User: The target is a bacterial tRNA-specific adenosine deaminase, and the binder is a nanobody. Where do they meet?

Target sequence: MDQPLPTHEDWMQMAIALAEEAGNVGEIPVGAVVVNAMGEVLATGQNRKQRDQNPIAHAEMLAIQTACRRLGHWRLNECTLYVTLEPCPMCTGAIIQARLGLLVYGTPDPKTGTIDSVFDLAASAASNHHLQSLGGVCQEQCREQLQDWFAQHRARKKQQSLVS

Starting nanobody: QLQLVESGGGLVQAGGSLRLSCTASGFTLYMGWFRQGPGKEREFVASILWFSGRTYYADSVKGRFTISRDNAKNTLYLQMNSLKSEDTAVYYCATGRLDGGVYNIRYNYDYWGKGTRVTVSS

The two are predicted to dock like this:
């Protein structure tokens, strides 16, 4: 076989599709995929905060938990995590604790992102793992997915208040 | 319950062409075609990452077969050209949604169709 492994963009497209599925059922559209060095998908995740009434049910958290369960151990140092939105402090902490080999994210989160936006949590004194990261993969598509969802959600709320 | 329904199989002369279709009833992340010839084990033919469109082929079919999909119809296709008697097999459509184990584009598929028969006569 001389065909190349999937690219970062290929995997991010999968994460975007998972985010879209979450958005279609009323969740903020964030999706995540964990792959290993051989190009195998170990786990996926999508935002489930509302469905599960669980404040830690973020796409990254669910994908990490599933990957570790399937591998039978907690270290993900040979794995890459793809996520459509820059991880928040909670998810960045989980990524550090799982020893993720590479984090790839789509769009920055200027409000709560802790890789490249608010501050670099992985480079902080609180981190005991050197996290490699790459932002901006499919960035415009990831950003527009969130913006379109929020715009559509606002429009529904406005229409409901006019009818009531 | 994800369901896969293949169609398009039949009898065709060597050198001919045939197009298989497979309609999926729900969300898919990747899909593939496999085949099982008489007295042989099931083997990988081609696969596609559903949303990016990246394709992979077995060496035995590369250049002759083309996998494609129509996202709007949730339908997978296999265009088979320059058919040989060795291509005689039951062709299976398969997909992954990560309901099961580890995804591998060549080996690990969660749901399988019942198959459609392709017979290539000389």
């Amino acid at each position: 076989m001389d065909q190349p492994l999937p690219t970062h963009e290929d995997w991010m497209q999968m994460a975007i599709a998972l985010a879209e599925e979450a958005g279609n059922v009323g969740e903020i559209p964030v999706g995540a995929v964990v792959v290993n060095a051989m190009g195998e998908v170990l786990a996926t995740g999508q935002n489930r905060k509302q469905r599960d009434q669980n404040p830690i049910a973020h796409a990254e958290m669910l994908a990490i938990q599933t990957a570790c369960r399937r591998l039978g151990h907690w270290r993900l140092n040979e794995c890459t995590l793809y996520v459509t939105l820059e991880p928040c402090p909670m998810c960045t902490g989980a990524i550090i604790q799982a020893r993720l080999g590479l984090l790839v994210y789509g769009t920055p989160d200027p409000k709560t992102g802790t890789i490249d936006s608010v501050f670099d949590l992985a480079a902080s004194a609180a981190s005991n793992h050197h996290l490699q990261s790459l932002g901006g993969v499919c960035q415009e598509q990831c950003r527009e997915q969130l913006q379109d969802w929020f715009a559509q959600h606002r429009a529904r709320k406005k229409q409901q208040s006019l009818v009531s | 319950q994800l369901q896969l329904v293949e169609s398009g199989g039949g009898l065709v002369q060597a050198g001919g062409s045939l197009r298989l279709s497979c309609t999926a009833s729900g969300f898919t992340l990747y899909m593939g075609w496999f085949r099982q010839g008489p007295g042989k084990e099931r083997e990988f033919v081609a696969s596609i990452l559903w949303f990016s469109g990246r394709t992979y082929y077995a060496d035995s079919v590369k250049g002759r077969f083309t996998i494609s999909r129509d996202n709007a119809k949730n339908t997978l296709y296999l265009q088979m050209n320059s058919l040989k008697s060795e291509d005689t097999a039951v062709y299976y459509c398969a997909t992954g949604r990560l309901d099961g184990g580890v995804y591998n584009i060549r080996y690990n598929y969660d749901y399988w169709g019942k198959g459609t028969r392709v017979t290539v006569s000389s």

Advisor: The site spans the target's N-terminal loop, the helix running through D10 to E21, a strand around V41, and R70 on another helix. The nanobody's F27, L29 and F51 lie along the first of those helices, while its S52 and R54 engage target D10. Its Y56 meets the N-terminal loop, and its long CDR3 loop reaches the strand and R70. Numbering is sequential along each chain and follows no antibody scheme. All structures and outcomes here are predictions, so experiments might show different effects on binding.

User: What does F27Y do?

Advisor: Binder F27, in CDR1, rests against A17, L18 and E21 on the target helix. The mutant ranks far worse, and the starting design remains the parent sequence. No reliable pose emerges, so contacts cannot explain the result, though burying a hydroxyl beside alanine and leucine may be costly.

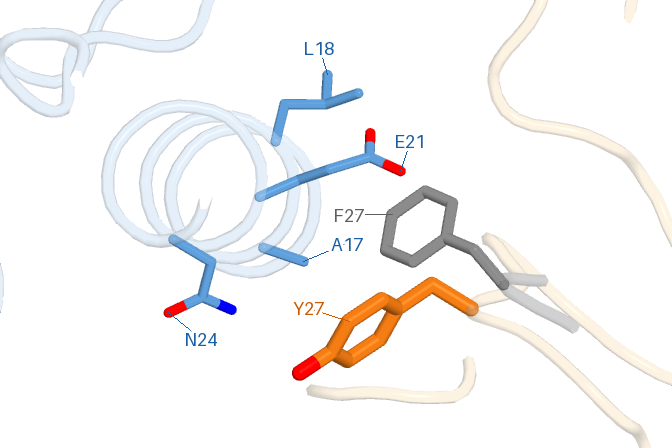
F27Y is shown with the old side chain in gray, the new one in orange, and target A17, L18, E21 and N24 in blue. The close-ups each come from a single predicted structure, whose polar contacts are dashed; a bond that most other predictions lack is treated as absent in the text.

User: What about G101D?

Advisor: G101, in the binder's CDR3, only grazes target R70. This mutant also ranks far worse and is dropped. It cannot be placed on the target with confidence. One possibility is that the loop benefits from glycine's small size or backbone freedom.

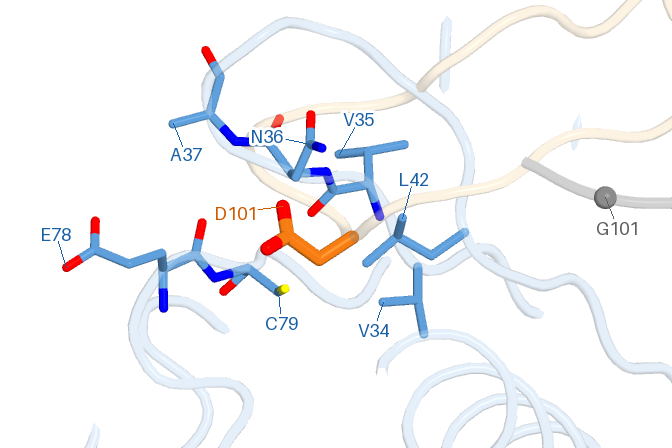
G101D is laid onto the earlier design's pose, with target residues including N36, L42 and E78.

User: How does L49M fare?

Advisor: Binder L49 touches target P6 and D10. With methionine the design ranks better and becomes the parent sequence. M49 keeps those contacts and adds target W11, probably because its longer, flexible chain can reach the aromatic ring.

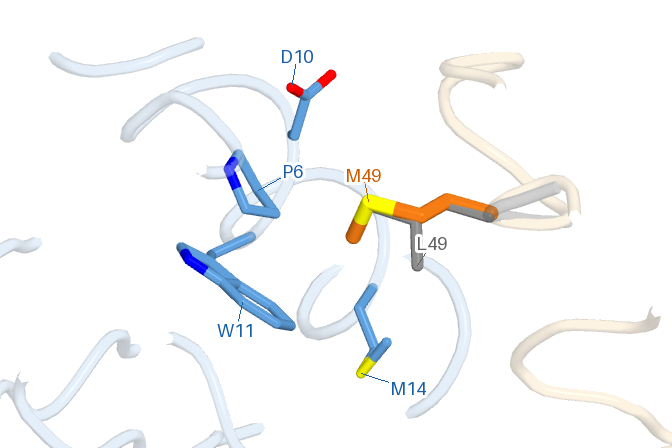
L49M appears beside target P6, D10, W11 and M14.

User: And V102I?

Advisor: Binder V102 lies against E40 and L42 on the target strand. The mutant ranks better, so I102 is carried forward. Its partners are unchanged, which suggests that the extra carbon fills the same space more fully while preserving a branched shape suited to strands.

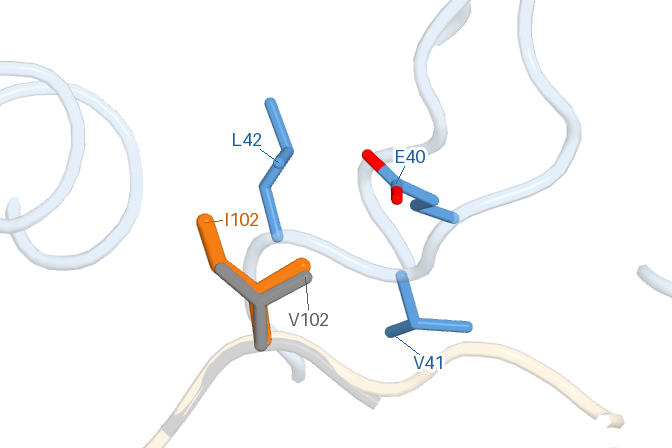
V102I is shown against target E40, V41 and L42.

User: What happens with G101Y+Y103L?

Advisor: In the parent sequence, G101 now makes a backbone hydrogen bond to target R70. Binder Y103 leans on target V41 and pairs with it backbone to backbone. The mutant ranks worse and is set aside. Both bonds survive, but L103 lacks the side-chain contact with V41. Elsewhere, binder L98 trades target V41 for L18, binder L29 loses L18, and binder G100 gains a backbone bond to R70. The salt bridge from binder K62 to target D2 also goes. This reshuffling may explain the drop, but the pair alone cannot show which mutation causes it.

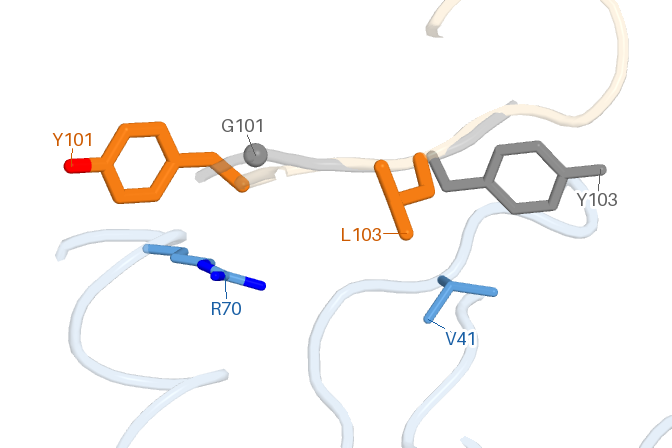
G101Y+Y103L is shown with target V41 and R70.

User: How about I102Y?

Advisor: Binder I102 covers target E40 and L42. Tyrosine ranks far worse, so isoleucine stays. Y102 leaves those residues for target R70, and binder G101 loses its bond to that arginine. The ring is probably too large for the spot that valine and isoleucine occupy.

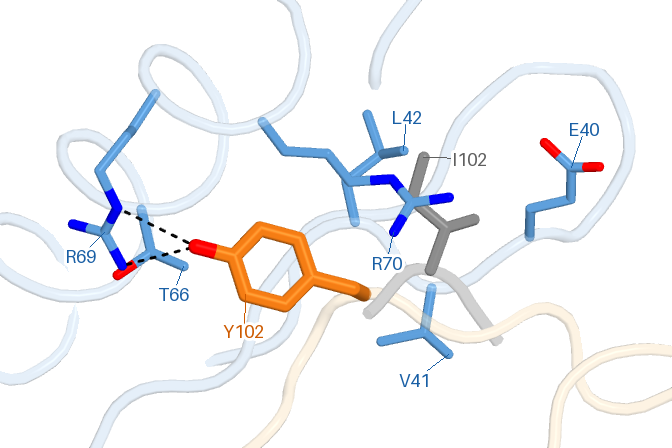
I102Y appears among target E40, L42, T66, R69 and R70.

User: What does T28V do?

Advisor: Binder T28 sits between F27 and L29 but has no lasting target contact. The ranking is about the same, and the mutation is not kept. Valine finds no partner either. The salt bridge between binder K62 and target D2 disappears, suggesting that it contributes little.

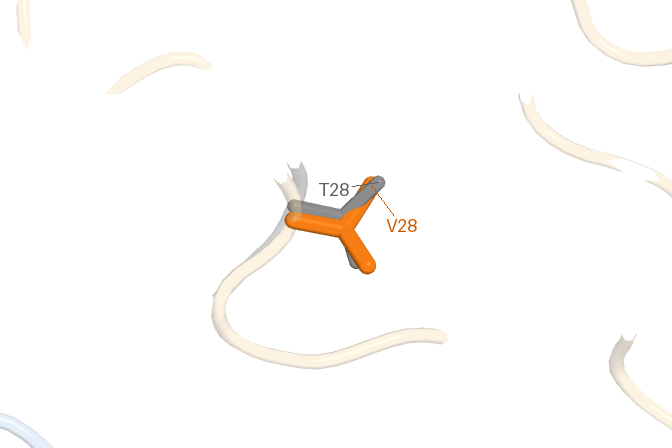
T28V is shown with no target residue near enough to draw.

User: And G101Y by itself?

Advisor: The parent's G101 bonds through its backbone to target R70. This mutant ranks far worse and is discarded. As with aspartate, there is no dependable pose. Tyrosine does keep the bond when paired with Y103L, so a side chain is not impossible here, but the loop seems to accommodate glycine best.

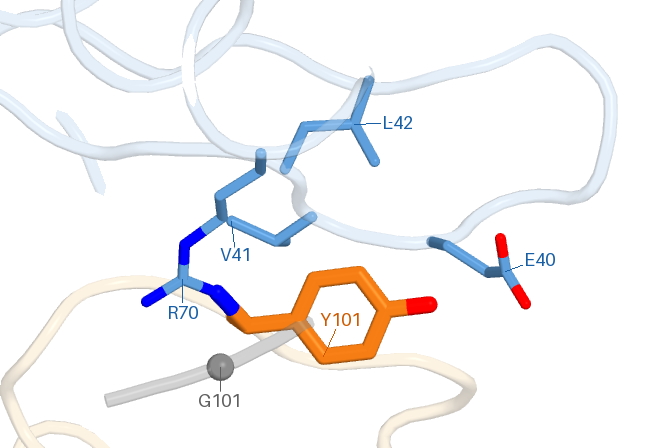
G101Y is shown near target E40, V41, L42 and R70.

User: What comes of F51Y+R97D+Y109F?

Advisor: Binder F51, in CDR2, lies over target Q13 and A17, while binder R97 and Y109 have no stable contact with the target. The combination ranks better, and all three mutations enter the parent sequence. Y51 keeps the same partners, and D97 and F109 stay off the interface. Binder I102 gains contact with target R70, while binder N104 stops resting on target E40. The hydroxyl may suit the polar Q13, or CDR3 may settle differently, but no single mutation can take the credit.

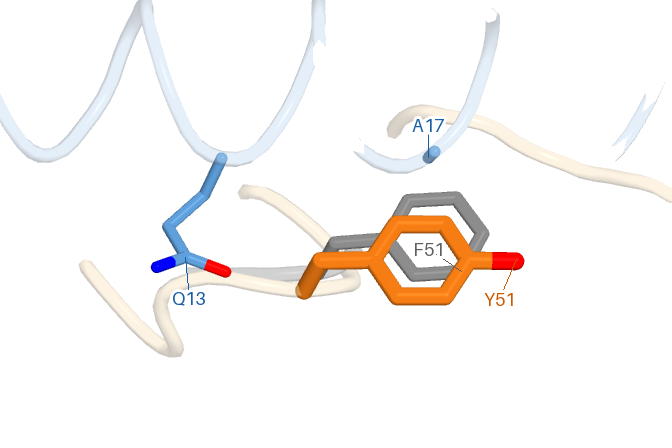
F51Y is shown beside target Q13 and A17.

User: What about N108D?

Advisor: N108, in the binder's CDR3, makes no persistent target contact. The mutant ranks about level with the parent sequence, which is retained. Aspartate has no target partner either, so its charge probably matters little.

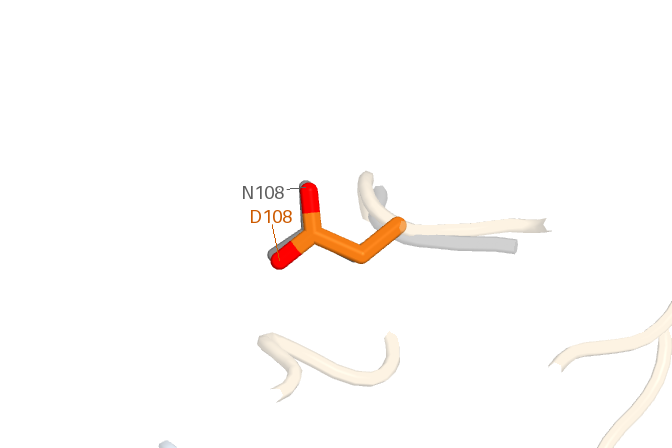
N108D appears with no target residue within drawing range.

User: How does G96S+D99R fare?

Advisor: Binder G96 has no regular target partner, and binder D99 hydrogen-bonds through its backbone to target R70. This pair ranks better and is carried forward. S96 stays off the target and R99 keeps the same bond, so the contacts do not explain the gain. Serine might steady the loop's base, or arginine might suit the nearby acidic target E21, but neither mutation is tested alone.

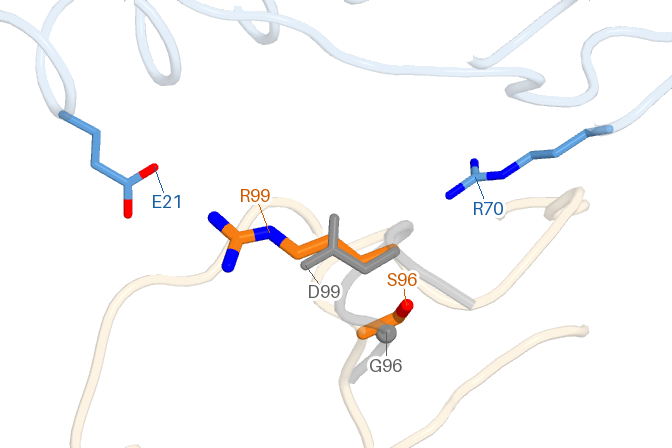
G96S+D99R is shown with target E21 and R70.

User: And Y51I+Y56F+L98M?

Advisor: Binder Y51 covers target Q13 and A17. Binder Y56 touches target Q3 and P6 and hydrogen-bonds to the backbone of P4. Binder L98 meets target M14 and T44, with a backbone bond to R70. The mutant ranks worse, leaving the parent sequence in place. I51 retains its partners and M98 adds target V41, but F56 has no hydroxyl to bond with P4. Binder R54 also exchanges contact with target P6 for a bond to the backbone of L5. The missing hydroxyl is a plausible cause, though it is not isolated.

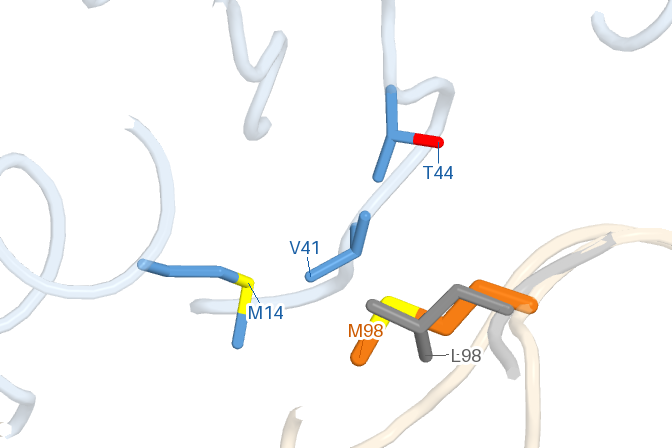
L98M appears with target M14, V41 and T44.

User: What does N108D do in the present parent sequence?

Advisor: Binder N108 still lacks a steady partner on the target. Again the ranking is essentially unchanged, and asparagine stays. D108 forms no lasting contact, consistent with a position outside the interface.

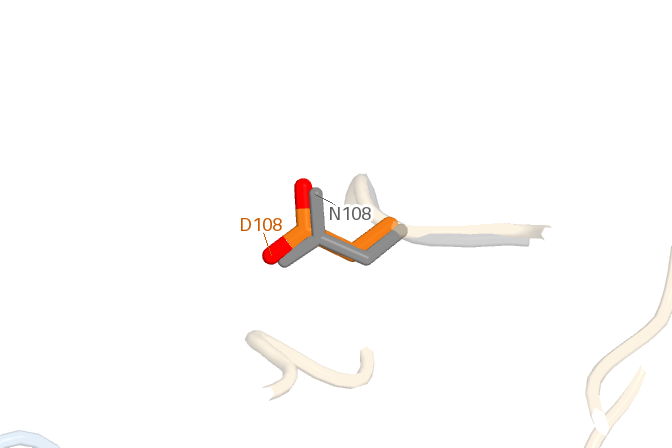
N108D is shown without target residues, as none is close enough.

User: What happens with Y51A+I105N?

Advisor: Binder Y51 rests on target Q13 and A17, and binder I105 on target W11. Together the mutations rank far worse, and neither is kept. A51 reaches only Q13, N105 leaves W11 and just brushes target M1, and binder Y56 loses target P6. The loss of nonpolar contact in several places is the likely cost.

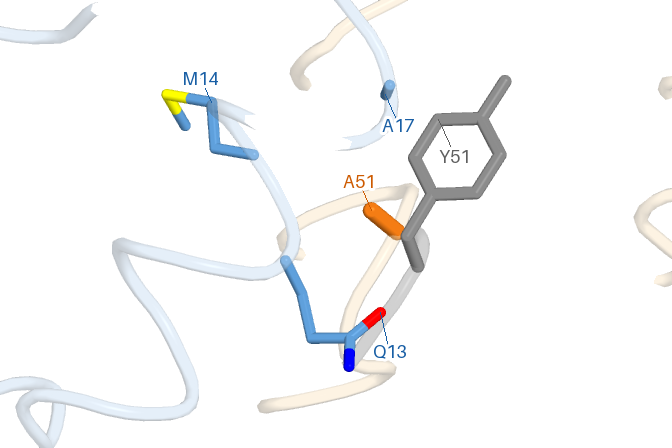
Y51A is shown next to target Q13, M14 and A17.

User: How about Y51N+Y56W+I105W?

Advisor: In the parent sequence, Y51 meets target Q13 and A17, Y56 meets target Q3, P4 and P6, and I105 meets target W11. The mutant ranks far worse and is dropped. N51 keeps its partners and adds hydrogen bonding to Q13, but W56 loses the P4 bond and W105 moves from W11 to target M1. Binder Y30 picks up target M14, while binder L98 loses its bond to target R70. The new contacts apparently fail to offset the losses, though the blame cannot be divided among the mutations.

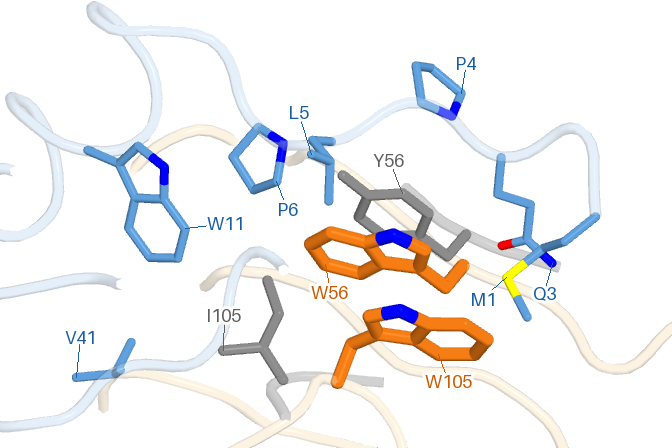
Y56W+I105W appears with target residues including M1, Q3, P4, P6 and W11.

User: And Y56T?

Advisor: Binder Y56 lies along target Q3 and P6, with its hydroxyl bonded to the P4 backbone. Threonine ranks worse, so tyrosine remains. T56 touches only Q3. It also has a hydroxyl, but is probably too short to deliver it to P4 or to cover P6.

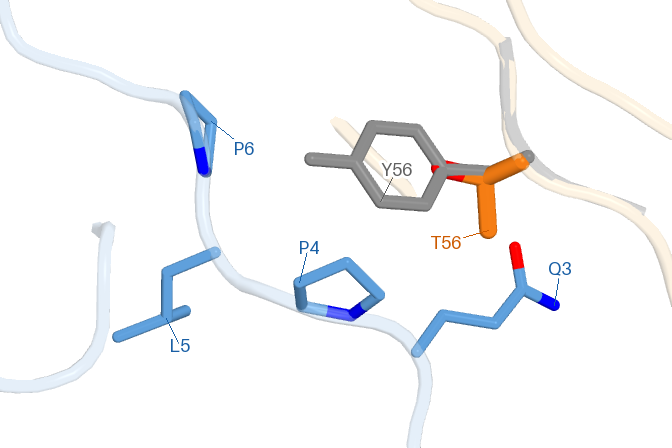
Y56T is shown along target Q3, P4, L5 and P6.

User: What does Y103W do?

Advisor: Binder Y103 pairs its backbone with that of target V41. With tryptophan the design ranks far worse, and the parent sequence stands. W103 keeps the bond and adds side-chain contact with V41, but binder I105 loses target W11. The larger ring may crowd its neighbor out of a more useful contact.

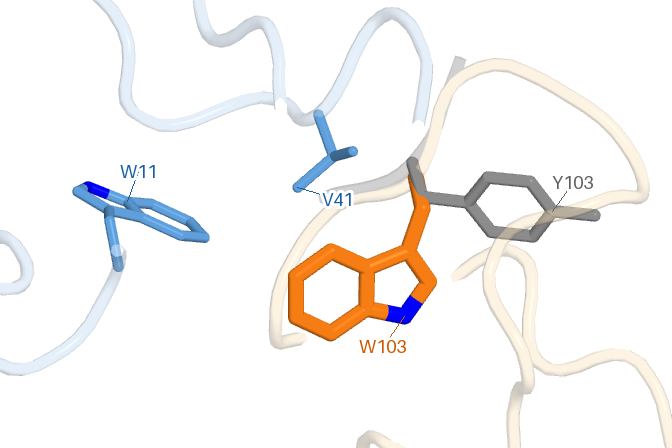
Y103W appears beside target W11 and V41.

User: How does T55R+I105L fare?

Advisor: Binder T55 only skims target Q3, while binder I105 sits against target W11. The mutant ranks about the same and is not adopted. R55 remains marginal and L105 preserves the W11 contact, suggesting that a similar aliphatic side chain can serve there. Binder R54 loses target P6 and binder L98 loses its bond to target R70, with no evident net cost.

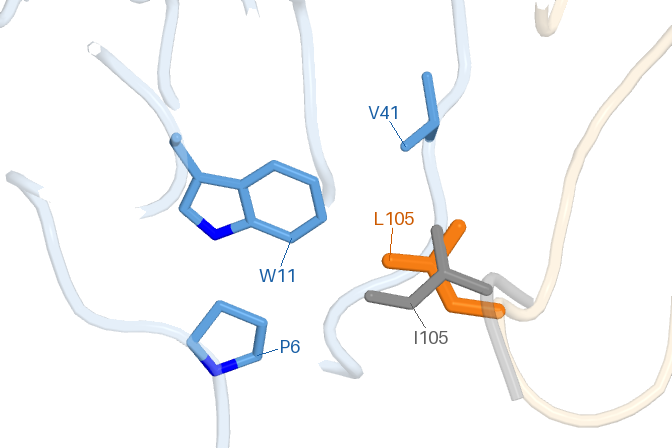
I105L is shown with target P6, W11 and V41.

User: Which design is best overall?

Advisor: It carries L49M+F51Y+G96S+R97D+D99R+V102I+Y109F. It ranks far better than the starting nanobody, and its interface is predicted with confidence.

Final sequence: QLQLVESGGGLVQAGGSLRLSCTASGFTLYMGWFRQGPGKEREFVASIMWYSGRTYYADSVKGRFTISRDNAKNTLYLQMNSLKSEDTAVYYCATSDLRGGIYNIRYNFDYWGKGTRVTVSS

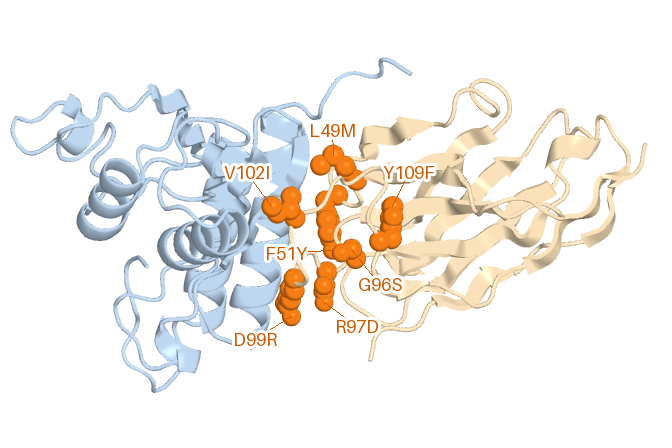
The whole final complex shows the target in pale blue and the binder in pale orange, with side chains that differ from the start as orange spheres.

User: What does this target want from a binder?

Advisor: The predictions favor well-fitted nonpolar side chains along the target's first helix: binder F27 and L29 around target L18, an aromatic ring at 51 over target Q13 and A17, and methionine at 49 with isoleucine or leucine at 105 against target W11. Binder S52 and R54 supply polar partners for target D10, though neither is varied. At 56, tyrosine is favored, offering a ring for target P6 and a hydroxyl for the P4 backbone.

In CDR3, the predictions favor isoleucine at 102 against target E40 and L42, tyrosine at 103 pairing with the target V41 backbone, and glycine at 101. Binder L98 covers target M14 and T44, and the backbone at 98, 99 and 101 holds target R70. The binder's Y51, S96, D97, R99 and F109 are supported only as parts of combinations, and the changes tried at 28 and 108 make little difference.

For predicted binding, avoid tyrosine at binder positions 27 and 102, aspartate or tyrosine at 101, tryptophan at 103, and a short side chain at 56. Be wary, too, of any mutation that gains a contact while pulling the binder off target W11.